The target is a tail fiber assembly protein from Citrobacter: YKALFDAQGKGKIIKPDDNGYPVASEPVIDYVATAEAERTRRMSALTLRINRLVEAQDDGDITDSELAELAVLRECRTKLRRMDLSNAPDIDWPEVPGDVA

The starting binder is an antibody Fv: VH: QVQLQQSGAEVMKPGASVKISCKGTGYTSKKFGAEWVKQRPGHGLERIGEISPGRGKTNYNEKFRGKATFTADKSSKTAYMQLSSLTSEDSAVYYCARRDVWDPYKRYWGQGTSVTVSS VL: DVLMTQTPLSLPVSLGDQASISCRSSQSLSSWASVLLFEWYLQKPGQSPKLLIYKASSRASGVPDRFSGSGSGTDFTLKISRVEAEDLGVYYCFQNLFSIATFGGGTKLEIK

Predicted starting complex, target first:
């Protein structure tokens, strides 16, 4: 039981063997699916920031600096949408100013 | 079409204040903000800061904090910059500018307002 | 407090020469995003500044193809393949770090 507990602490998966006993095994990592989830997270964060700036633009209350930021965020979102993730996990994610994640 | 028209040249004494206007015409928005730029002879262009058209949100480059004050009049589509405690270093041409709302890579410039501070 | 350093400050040329102007910033966005907010302006005597290049390399409407821009991060270059008389004036780089946008000091392109 200590060995199985230690294996879970190292990110291993506990699966039953042919006899139903718990054993530690290496996780199967789908790097492309993980990268797609990361793209979705980054796209959602960008969309939230874009929507706030679009609201300011629609209200006629947007500065020139904010128009520039909106343009950058839109370009970044387009780049993310079109990225080829087949080389996961080796992905060069675009960084944007003010992105803390 | 879209034009930014600035107030006329000013000749001022040291220690005075001056207020420059920038009016947008041909602009579809009811509200008007501006970005402000200083050009001294031989010193190039210096960004002063900006004001939003609606709520009057301002940003000043640090060099101009306390020197320049931005306001805007929503009803007249006019932005203003006031320069306080004038010195000979404030003698310059001052521009207002604004990015296009639909194509933020386009930029419109006012014709400039000359301020001369004579001692 | 971003510093934009242009070199040279003065660039004397003969008509038909190639000209090259450099701009270096002390602070930048990411190397990718820095390109999107990097611009070149030309100011002719007695006129307001006019946009020449946006997104570091894209020519503004009506700008001849003898103008080309390149660079990323902190280092950017404007090239003029064959200088004409209408190209004379002062060139400024500009980088928008959102609320802290800064012009370079300018490069005067003039006839020898």
């Amino acid at each position: 039981y200590k060995a199985l507990f230690d294996a879970q602490g190292k990110g291993k998966i506990i699966k039953p063997d042919d006899n139903g006993y718990p054993v530690a095994s290496e996780p199967v990592i789908d790097y492309v699916a993980t990268a797609e989830a990361e793209r979705t997270r980054r796209m959602s964060a960008l969309t939230l920031r874009i929507n706030r700036l679009v609201e300011a633009q629609d209200d006629g209350d947007i500065t020139d600096s904010e128009l520039a930021e909106l343009a950058v965020l839109r370009e970044c979102r387009t780049k993310l949408r079109r990225m080829d993730l087949s080389n996961a996990p080796d992905i060069d994610w675009p960084e944007v100013p003010g992105d803390v994640a | 079409q879209v034009q930014l028209q600035q107030s006329g040249a000013e000749v001022m004494k040291p220690g005075a204040s001056v207020k420059i206007s920038c009016k947008g015409t041909g602009y579809t928005s009811k509200k008007f903000g501006a970005e402000w730029v200083k050009q001294r002879p031989g010193h190039g262009l210096e960004r002063i800061g900006e004001i939003s058209p609606g709520r009057g949100k301002t940003n000043y480059n640090e060099k101009f904090r306390g020197k320049a004050t931005f306001t805007a009049d929503k009803s007249s589509k006019t932005a203003y910059m006031q320069l306080s405690s004038l010195t000979s270093e404030d003698s310059a041409v001052y521009y207002c500018a604004r990015r296009d709302v639909w194509d933020p890579y386009k930029r419109y410039w006012g014709q400039g307002t000359s301020v001369t501070v004579s001692s | 407090d971003v510093l934009m350093t242009q070199t040279p400050l003065s660039l004397p040329v003969s008509l038909g020469d190639q000209a090259s102007i450099s701009c270096r910033s002390s602070q930048s966005l990411s190397s990718w995003a820095s390109v999107l907010l990097f611009e070149w302006y030309l100011q002719k005597p007695g006129q307001s500044p006019k946009l020449l290049i946006y997104k570091a390399s894209s020519r503004a409407s009506g700008v001849p193809d003898r103008f080309s821009g390149s660079g990323s991060g902190t280092d950017f270059t404007l090239k003029i393949s064959r200088v004409e008389a209408e190209d004379l004036g002062v060139y400024y780089c500009f980088q928008n770090l959102f609320s802290i946008a800064t012009f370079g000091g300018g490069t005067k392109l003039e006839i020898k």

The site is an acidic, largely helical stretch of the target from A56 to K79, together with the loop from P94 to P97. The heavy chain mainly faces the turn around target D61 and D64, while the light chain covers a more hydrophobic patch around target V72 and P97. Numbering runs sequentially along each chain and follows no antibody scheme. All structures and binding outcomes are computed, not measured. Each variant is built on the best design so far, the incumbent.

## Heavy-chain S52Y + V101S

The heavy-chain S52Y + V101S variant is predicted to bind worse than the starting design. The tyrosine trades serine's hydrogen bond with target D61 for one with the D64 backbone, while heavy-chain E50 loses its bonds to the target backbone, which suggests crowding. Heavy-chain S101 keeps the backbone bond to target Q57 but lacks valine's packing.

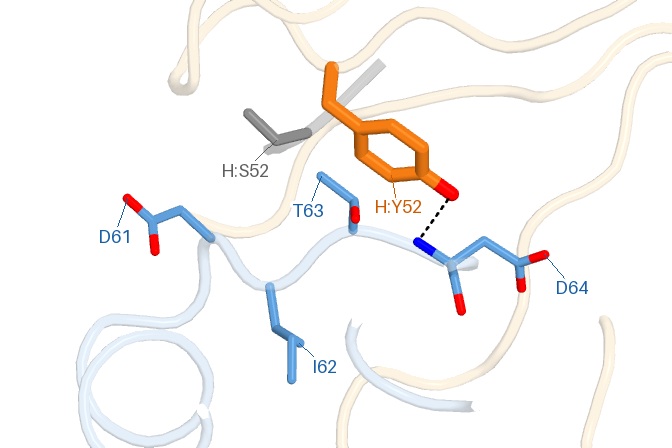
Heavy-chain S52Y is shown near target D61 to D64, with the old side chain gray, the new one orange and target residues blue. Throughout, dashed lines are the polar contacts of just the one model drawn; the text follows the consensus of the predictions, so the two can differ.

## Heavy-chain P53Y

With heavy-chain P53Y, the binder is predicted to rank alongside the incumbent, which stays. Proline rests against target D61, whereas tyrosine only grazes G60. New salt bridges from heavy-chain R99 and R107 to target D64 may offset packing lost at target L67 and A71.

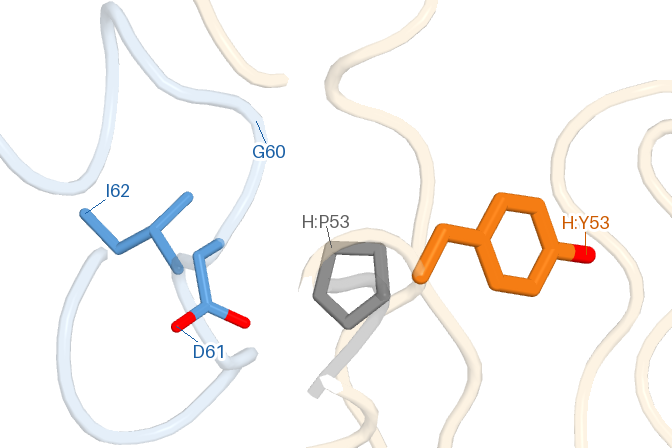
Heavy-chain P53Y is shown with target G60, D61 and I62.

## Light-chain F94R

The light-chain F94R variant forms a tighter predicted complex and becomes the incumbent. Neither side chain makes steady contact with the target. Nearby, light-chain L97 takes over from light-chain L29 against target P97. The effect may be indirect, as the contacts do not explain it.

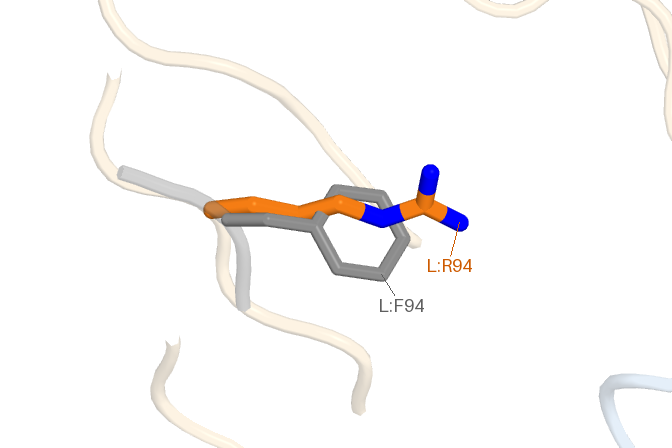
Light-chain F94R is shown with no target residue close enough to draw.

## Heavy-chain R98G + light-chain L37A

Introduced together, heavy-chain R98G + light-chain L37A are a predicted setback for binding. Leucine covers target A68 and V72, while alanine hardly reaches V72, probably leaving hydrophobic surface exposed. The heavy-chain position only skims target D64 in either form, though glycine could loosen CDR-H3.

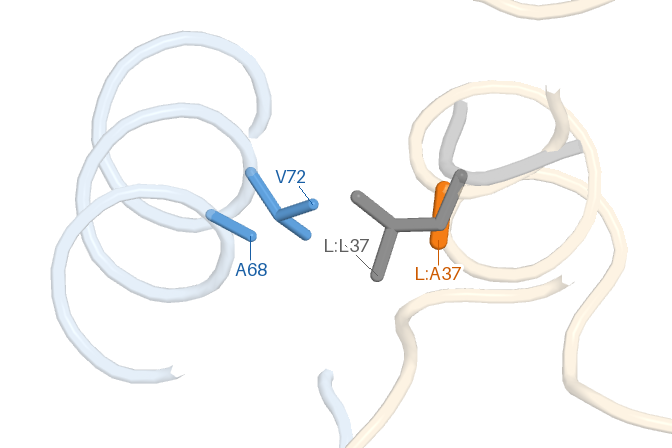
Light-chain L37A is shown with target A68 and V72.

## Heavy-chain P104R

With heavy-chain P104R, predicted binding weakens. Arginine keeps proline's contact with target L67 but not A71. Heavy-chain Y105 also lets go of target A71 and E75, and heavy-chain R99 loses its backbone bond to target D64, so the rigid proline may help position the whole loop.

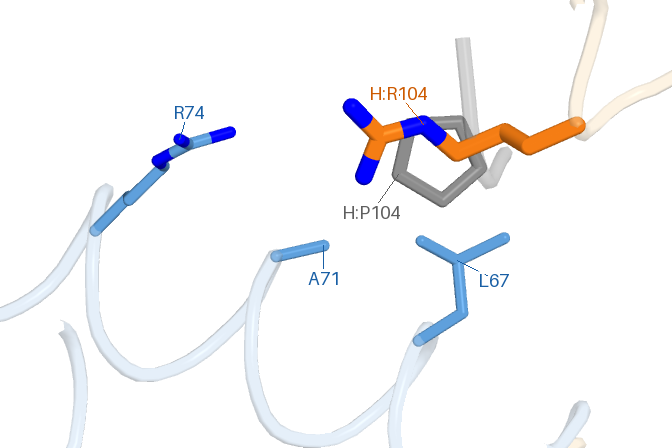
Heavy-chain P104R is shown with target L67, A71 and R74.

## Heavy-chain S52A + light-chain A33F

The binder carrying heavy-chain S52A + light-chain A33F outperforms the incumbent in predicted binding, and both mutations are kept. The light-chain alanine meets only target P97, whereas phenylalanine also reaches V72 and C76, plausibly filling out the hydrophobic patch. Heavy-chain A52 gives up the hydrogen bond to target D61 and settles against I62 and T63. The two contributions cannot be separated.

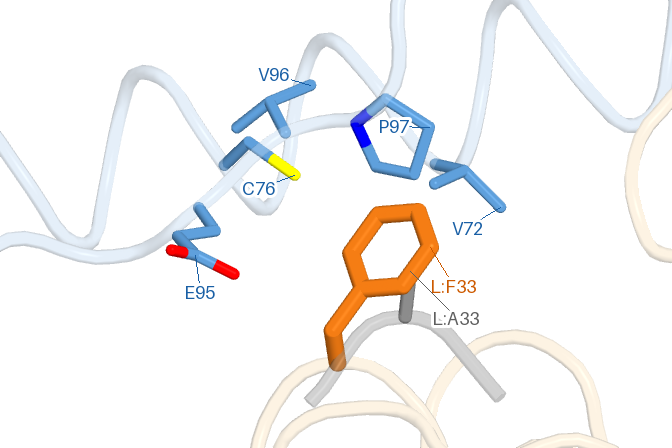
Light-chain A33F is shown with target V72, C76 and P97.

## Heavy-chain V101P + light-chain F33I

The heavy-chain V101P + light-chain F33I variant is expected to bind worse than the incumbent. Proline preserves the backbone bond to target Q57. Isoleucine lies against target V96 and P97 but leaves V72 and C76, and light-chain L37 also loses target V72. Either thinner packing or a constrained heavy-chain loop could be responsible.

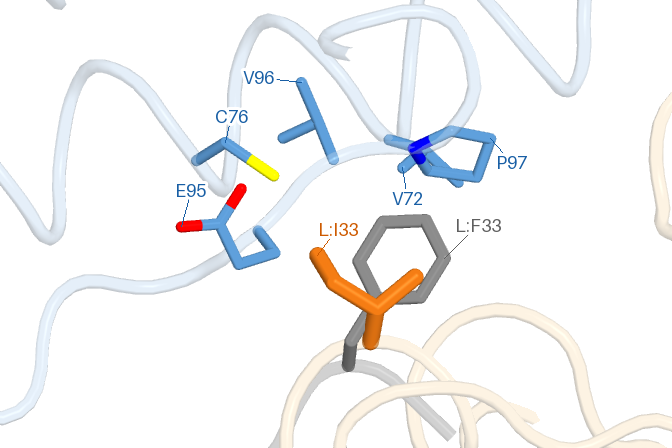
Light-chain F33I is shown with target V72, C76, V96 and P97.

## Heavy-chain G54R + Y105F

With heavy-chain G54R + Y105F, the binder is predicted to rank far below the incumbent. Arginine gains a backbone bond to target G60 and contact with D61, both of which glycine only brushes, and the new phenylalanine retains target A71. The light chain, however, loses some packing on target C76 and V72. The local contacts do not explain so large a drop; the CDR-H2 turn may need glycine's flexibility.

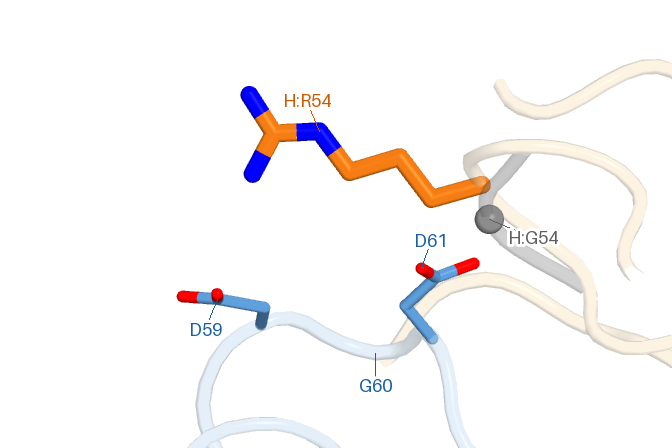
Heavy-chain G54R is shown with target D59, G60 and D61.

## Heavy-chain Y105F + light-chain F98R

The heavy-chain Y105F + light-chain F98R variant forms a much weaker predicted complex. Light-chain F98 nestles among target E69, V72, P97 and V100, while arginine keeps only glancing contact with the last two. Lost aromatic packing is a likely cause. The heavy-chain ring again holds target A71, although removing its hydroxyl may also carry a cost.

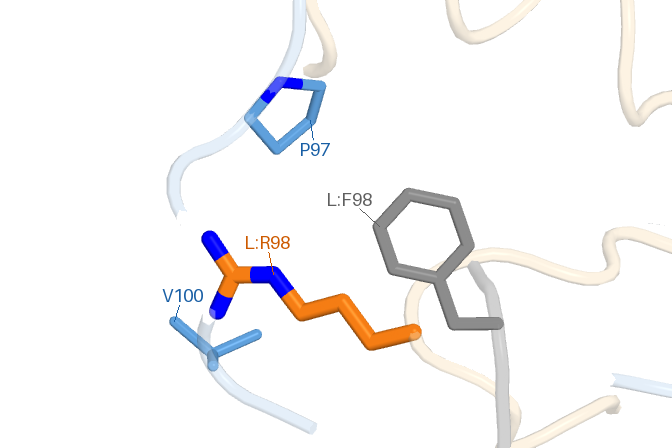
Light-chain F98R is shown with target P97 and V100, the old binder overlaid on the new pose.

## Heavy-chain V101P

Introduced alone, heavy-chain V101P is a setback for predicted binding. The backbone bond to target Q57 survives, but heavy-chain E35 no longer rests against target D64. Proline may restrict the loop unfavorably, and it could account for the earlier decline alongside light-chain F33I.

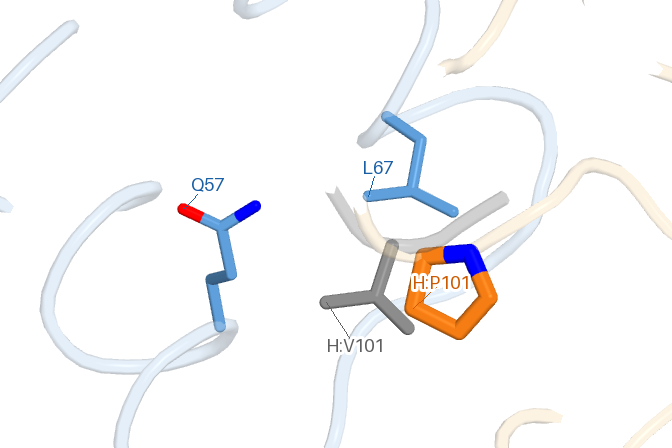
Heavy-chain V101P is shown with target Q57 and L67.

## Heavy-chain R99K + light-chain F98R

With heavy-chain R99K + light-chain F98R, modelled binding weakens sharply. Lysine keeps the backbone bond to target D64 but loses the salt bridge. The light-chain arginine pairs with target E69, yet abandons V72 and P97 and approaches the like charge of R49. The new ion pair appears not to repay these losses.

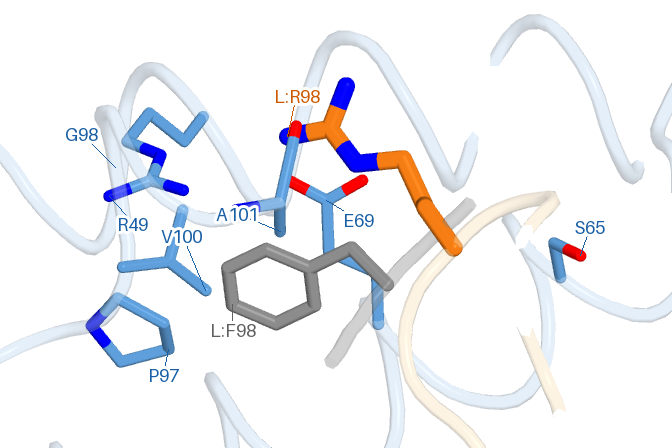
Light-chain F98R is shown with target R49, E69, P97 and A101.

## Heavy-chain K31Y + E50Y

The binder carrying heavy-chain K31Y + E50Y falls far short of the incumbent in predicted binding. Heavy-chain Y31 exchanges lysine's contact with target G60 for contacts with D59 and D61. Heavy-chain Y50 still lies against target T63 and S65, but loses glutamate's hydrogen bonds to the D64 and S65 backbone and the S65 side chain. Those bonds probably make glutamate worthwhile even beside an acidic residue.

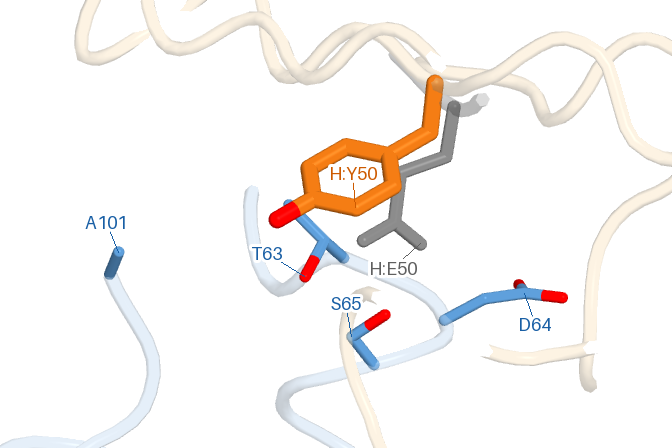
Heavy-chain E50Y is shown with target T63, D64 and S65.

## Heavy-chain K31L + K57Y

The heavy-chain K31L + K57Y variant is predicted to bind worse. Leucine maintains contact with target G60 and tyrosine with T63, but the salt bridge from heavy-chain K57 to target E66 disappears. Removing two positive charges plausibly reduces attraction to this acidic surface.

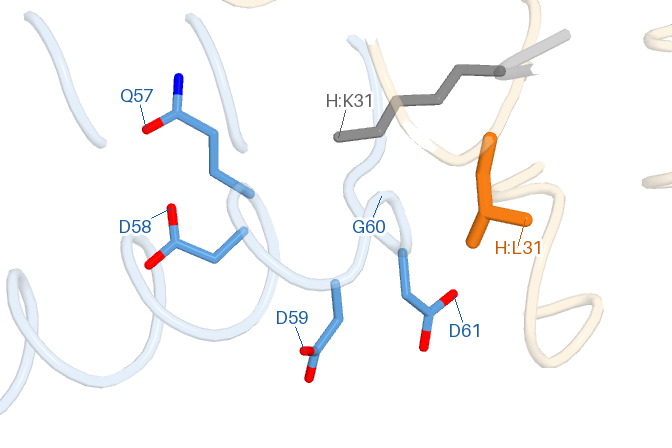
Heavy-chain K31L is shown with target Q57 to D61.

## Heavy-chain P53I + G54N

With heavy-chain P53I + G54N, the binder is expected to rank below the incumbent. Both original residues only skirt the target. Isoleucine finds no steady contact, while asparagine bonds to the target D59 backbone and meets G60. Heavy-chain R55 loses its backbone bond and salt bridge to target D61, suggesting a distorted turn.

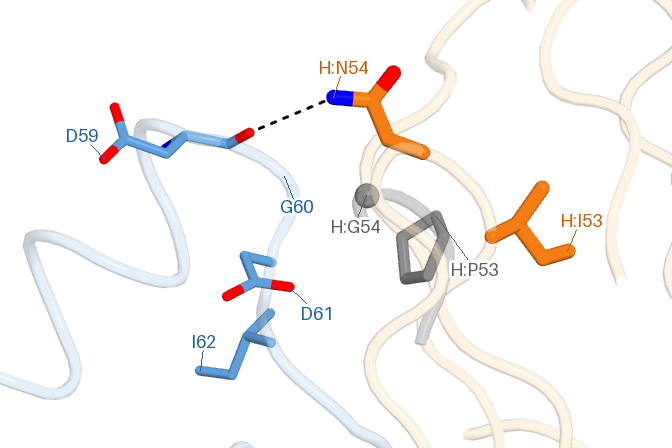
Heavy-chain P53I + G54N is shown with target D59 to I62.

## Heavy-chain R107N + light-chain F33I

The heavy-chain R107N + light-chain F33I variant forms a tighter predicted complex, and both mutations carry forward. Asparagine drops arginine's salt bridge to target D64, and isoleucine keeps target V72 but not C76 or P97. Meanwhile, heavy-chain K31, A52 and R55 all gain contacts with target D61. Better seating around that residue may outweigh the losses, though neither mutation can be credited alone.

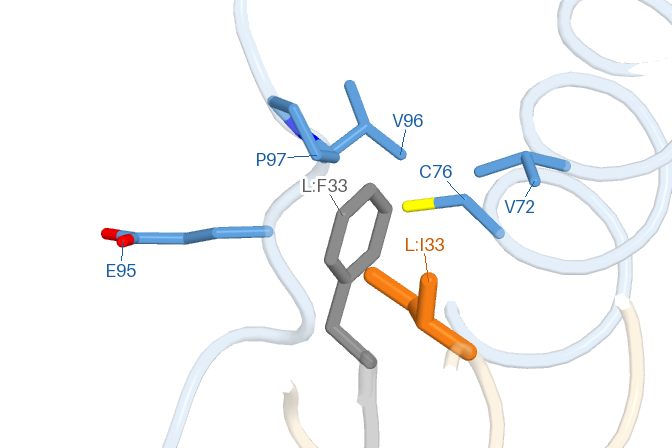
Light-chain F33I is shown with target V72, C76 and P97.

## Heavy-chain A52W

Introduced into this binder, heavy-chain A52W is a predicted setback. Alanine sits against target D61, whereas tryptophan meets T63. Heavy-chain E50 loses packing on target T63 and S65, and heavy-chain R55 loses a backbone bond to target D61. As with tyrosine, a large ring here seems to displace its neighbors.

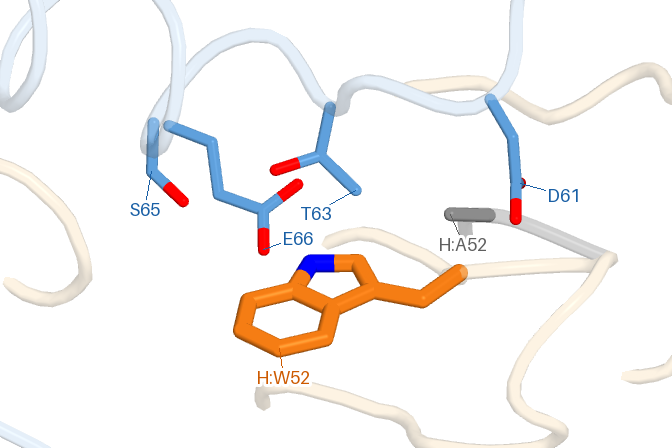
Heavy-chain A52W is shown with target D61, T63, S65 and E66.

## Heavy-chain A52G + light-chain F98Y

With heavy-chain A52G + light-chain F98Y, predicted binding weakens greatly. Glycine loses alanine's contact with target D61, and heavy-chain K31 releases the same residue. Tyrosine covers target A68, E69, V72 and P97 just as phenylalanine does. A looser CDR-H2, a poorly accommodated hydroxyl, or both could explain the decline.

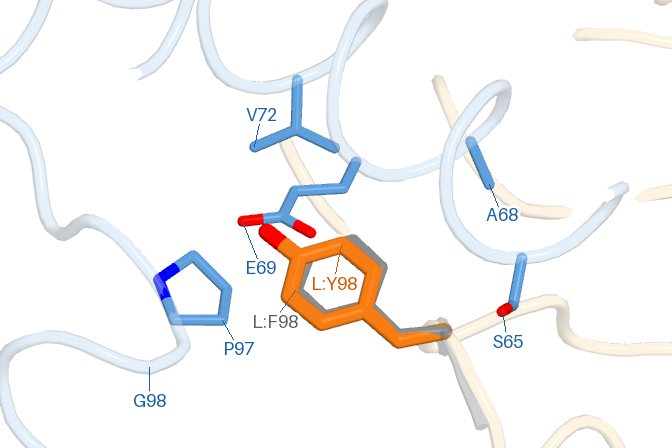
Light-chain F98Y is shown with target A68, E69, V72 and P97.

## Final design and target preferences

The best design carries heavy-chain S52A + R107N and light-chain A33I + F94R, and is predicted to bind far better than the start, with a confidently modelled interface.

Its sequence is: VH: QVQLQQSGAEVMKPGASVKISCKGTGYTSKKFGAEWVKQRPGHGLERIGEIAPGRGKTNYNEKFRGKATFTADKSSKTAYMQLSSLTSEDSAVYYCARRDVWDPYKNYWGQGTSVTVSS VL: DVLMTQTPLSLPVSLGDQASISCRSSQSLSSWISVLLFEWYLQKPGQSPKLLIYKASSRASGVPDRFSGSGSGTDFTLKISRVEAEDLGVYYCRQNLFSIATFGGGTKLEIK

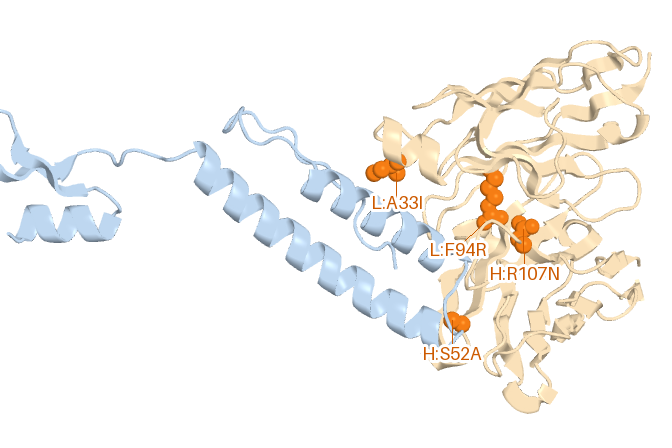
The final complex is shown with the target pale blue, the binder pale orange and side chains that differ from the start as orange spheres.

At the target's acidic turn, the predictions favor well-placed polar groups: heavy-chain R55 and K57 form salt bridges in the region of target D61 and E66, heavy-chain R99 meets target D64, and heavy-chain E50 bonds to the target backbone. Positive charge alone is not enough, since variants adding arginine at heavy-chain 54 or 104 fare worse. The preferred heavy-chain loops have a small alanine at 52, glycine at 54, valine at 101 and proline at 104.

Over target V72 and its surroundings, the predictions favor hydrophobic side chains, supplied by light-chain W32, I33, L36, L37 and F98, with light-chain L97 on target P97. Light-chain R94 is favored without direct contact. The clearest things to avoid, each tested alone, are tryptophan at heavy-chain 52, proline at heavy-chain 101 and arginine at heavy-chain 104. Replacing heavy-chain E50 or light-chain F98 accompanies large predicted losses, although that evidence comes only from paired mutations.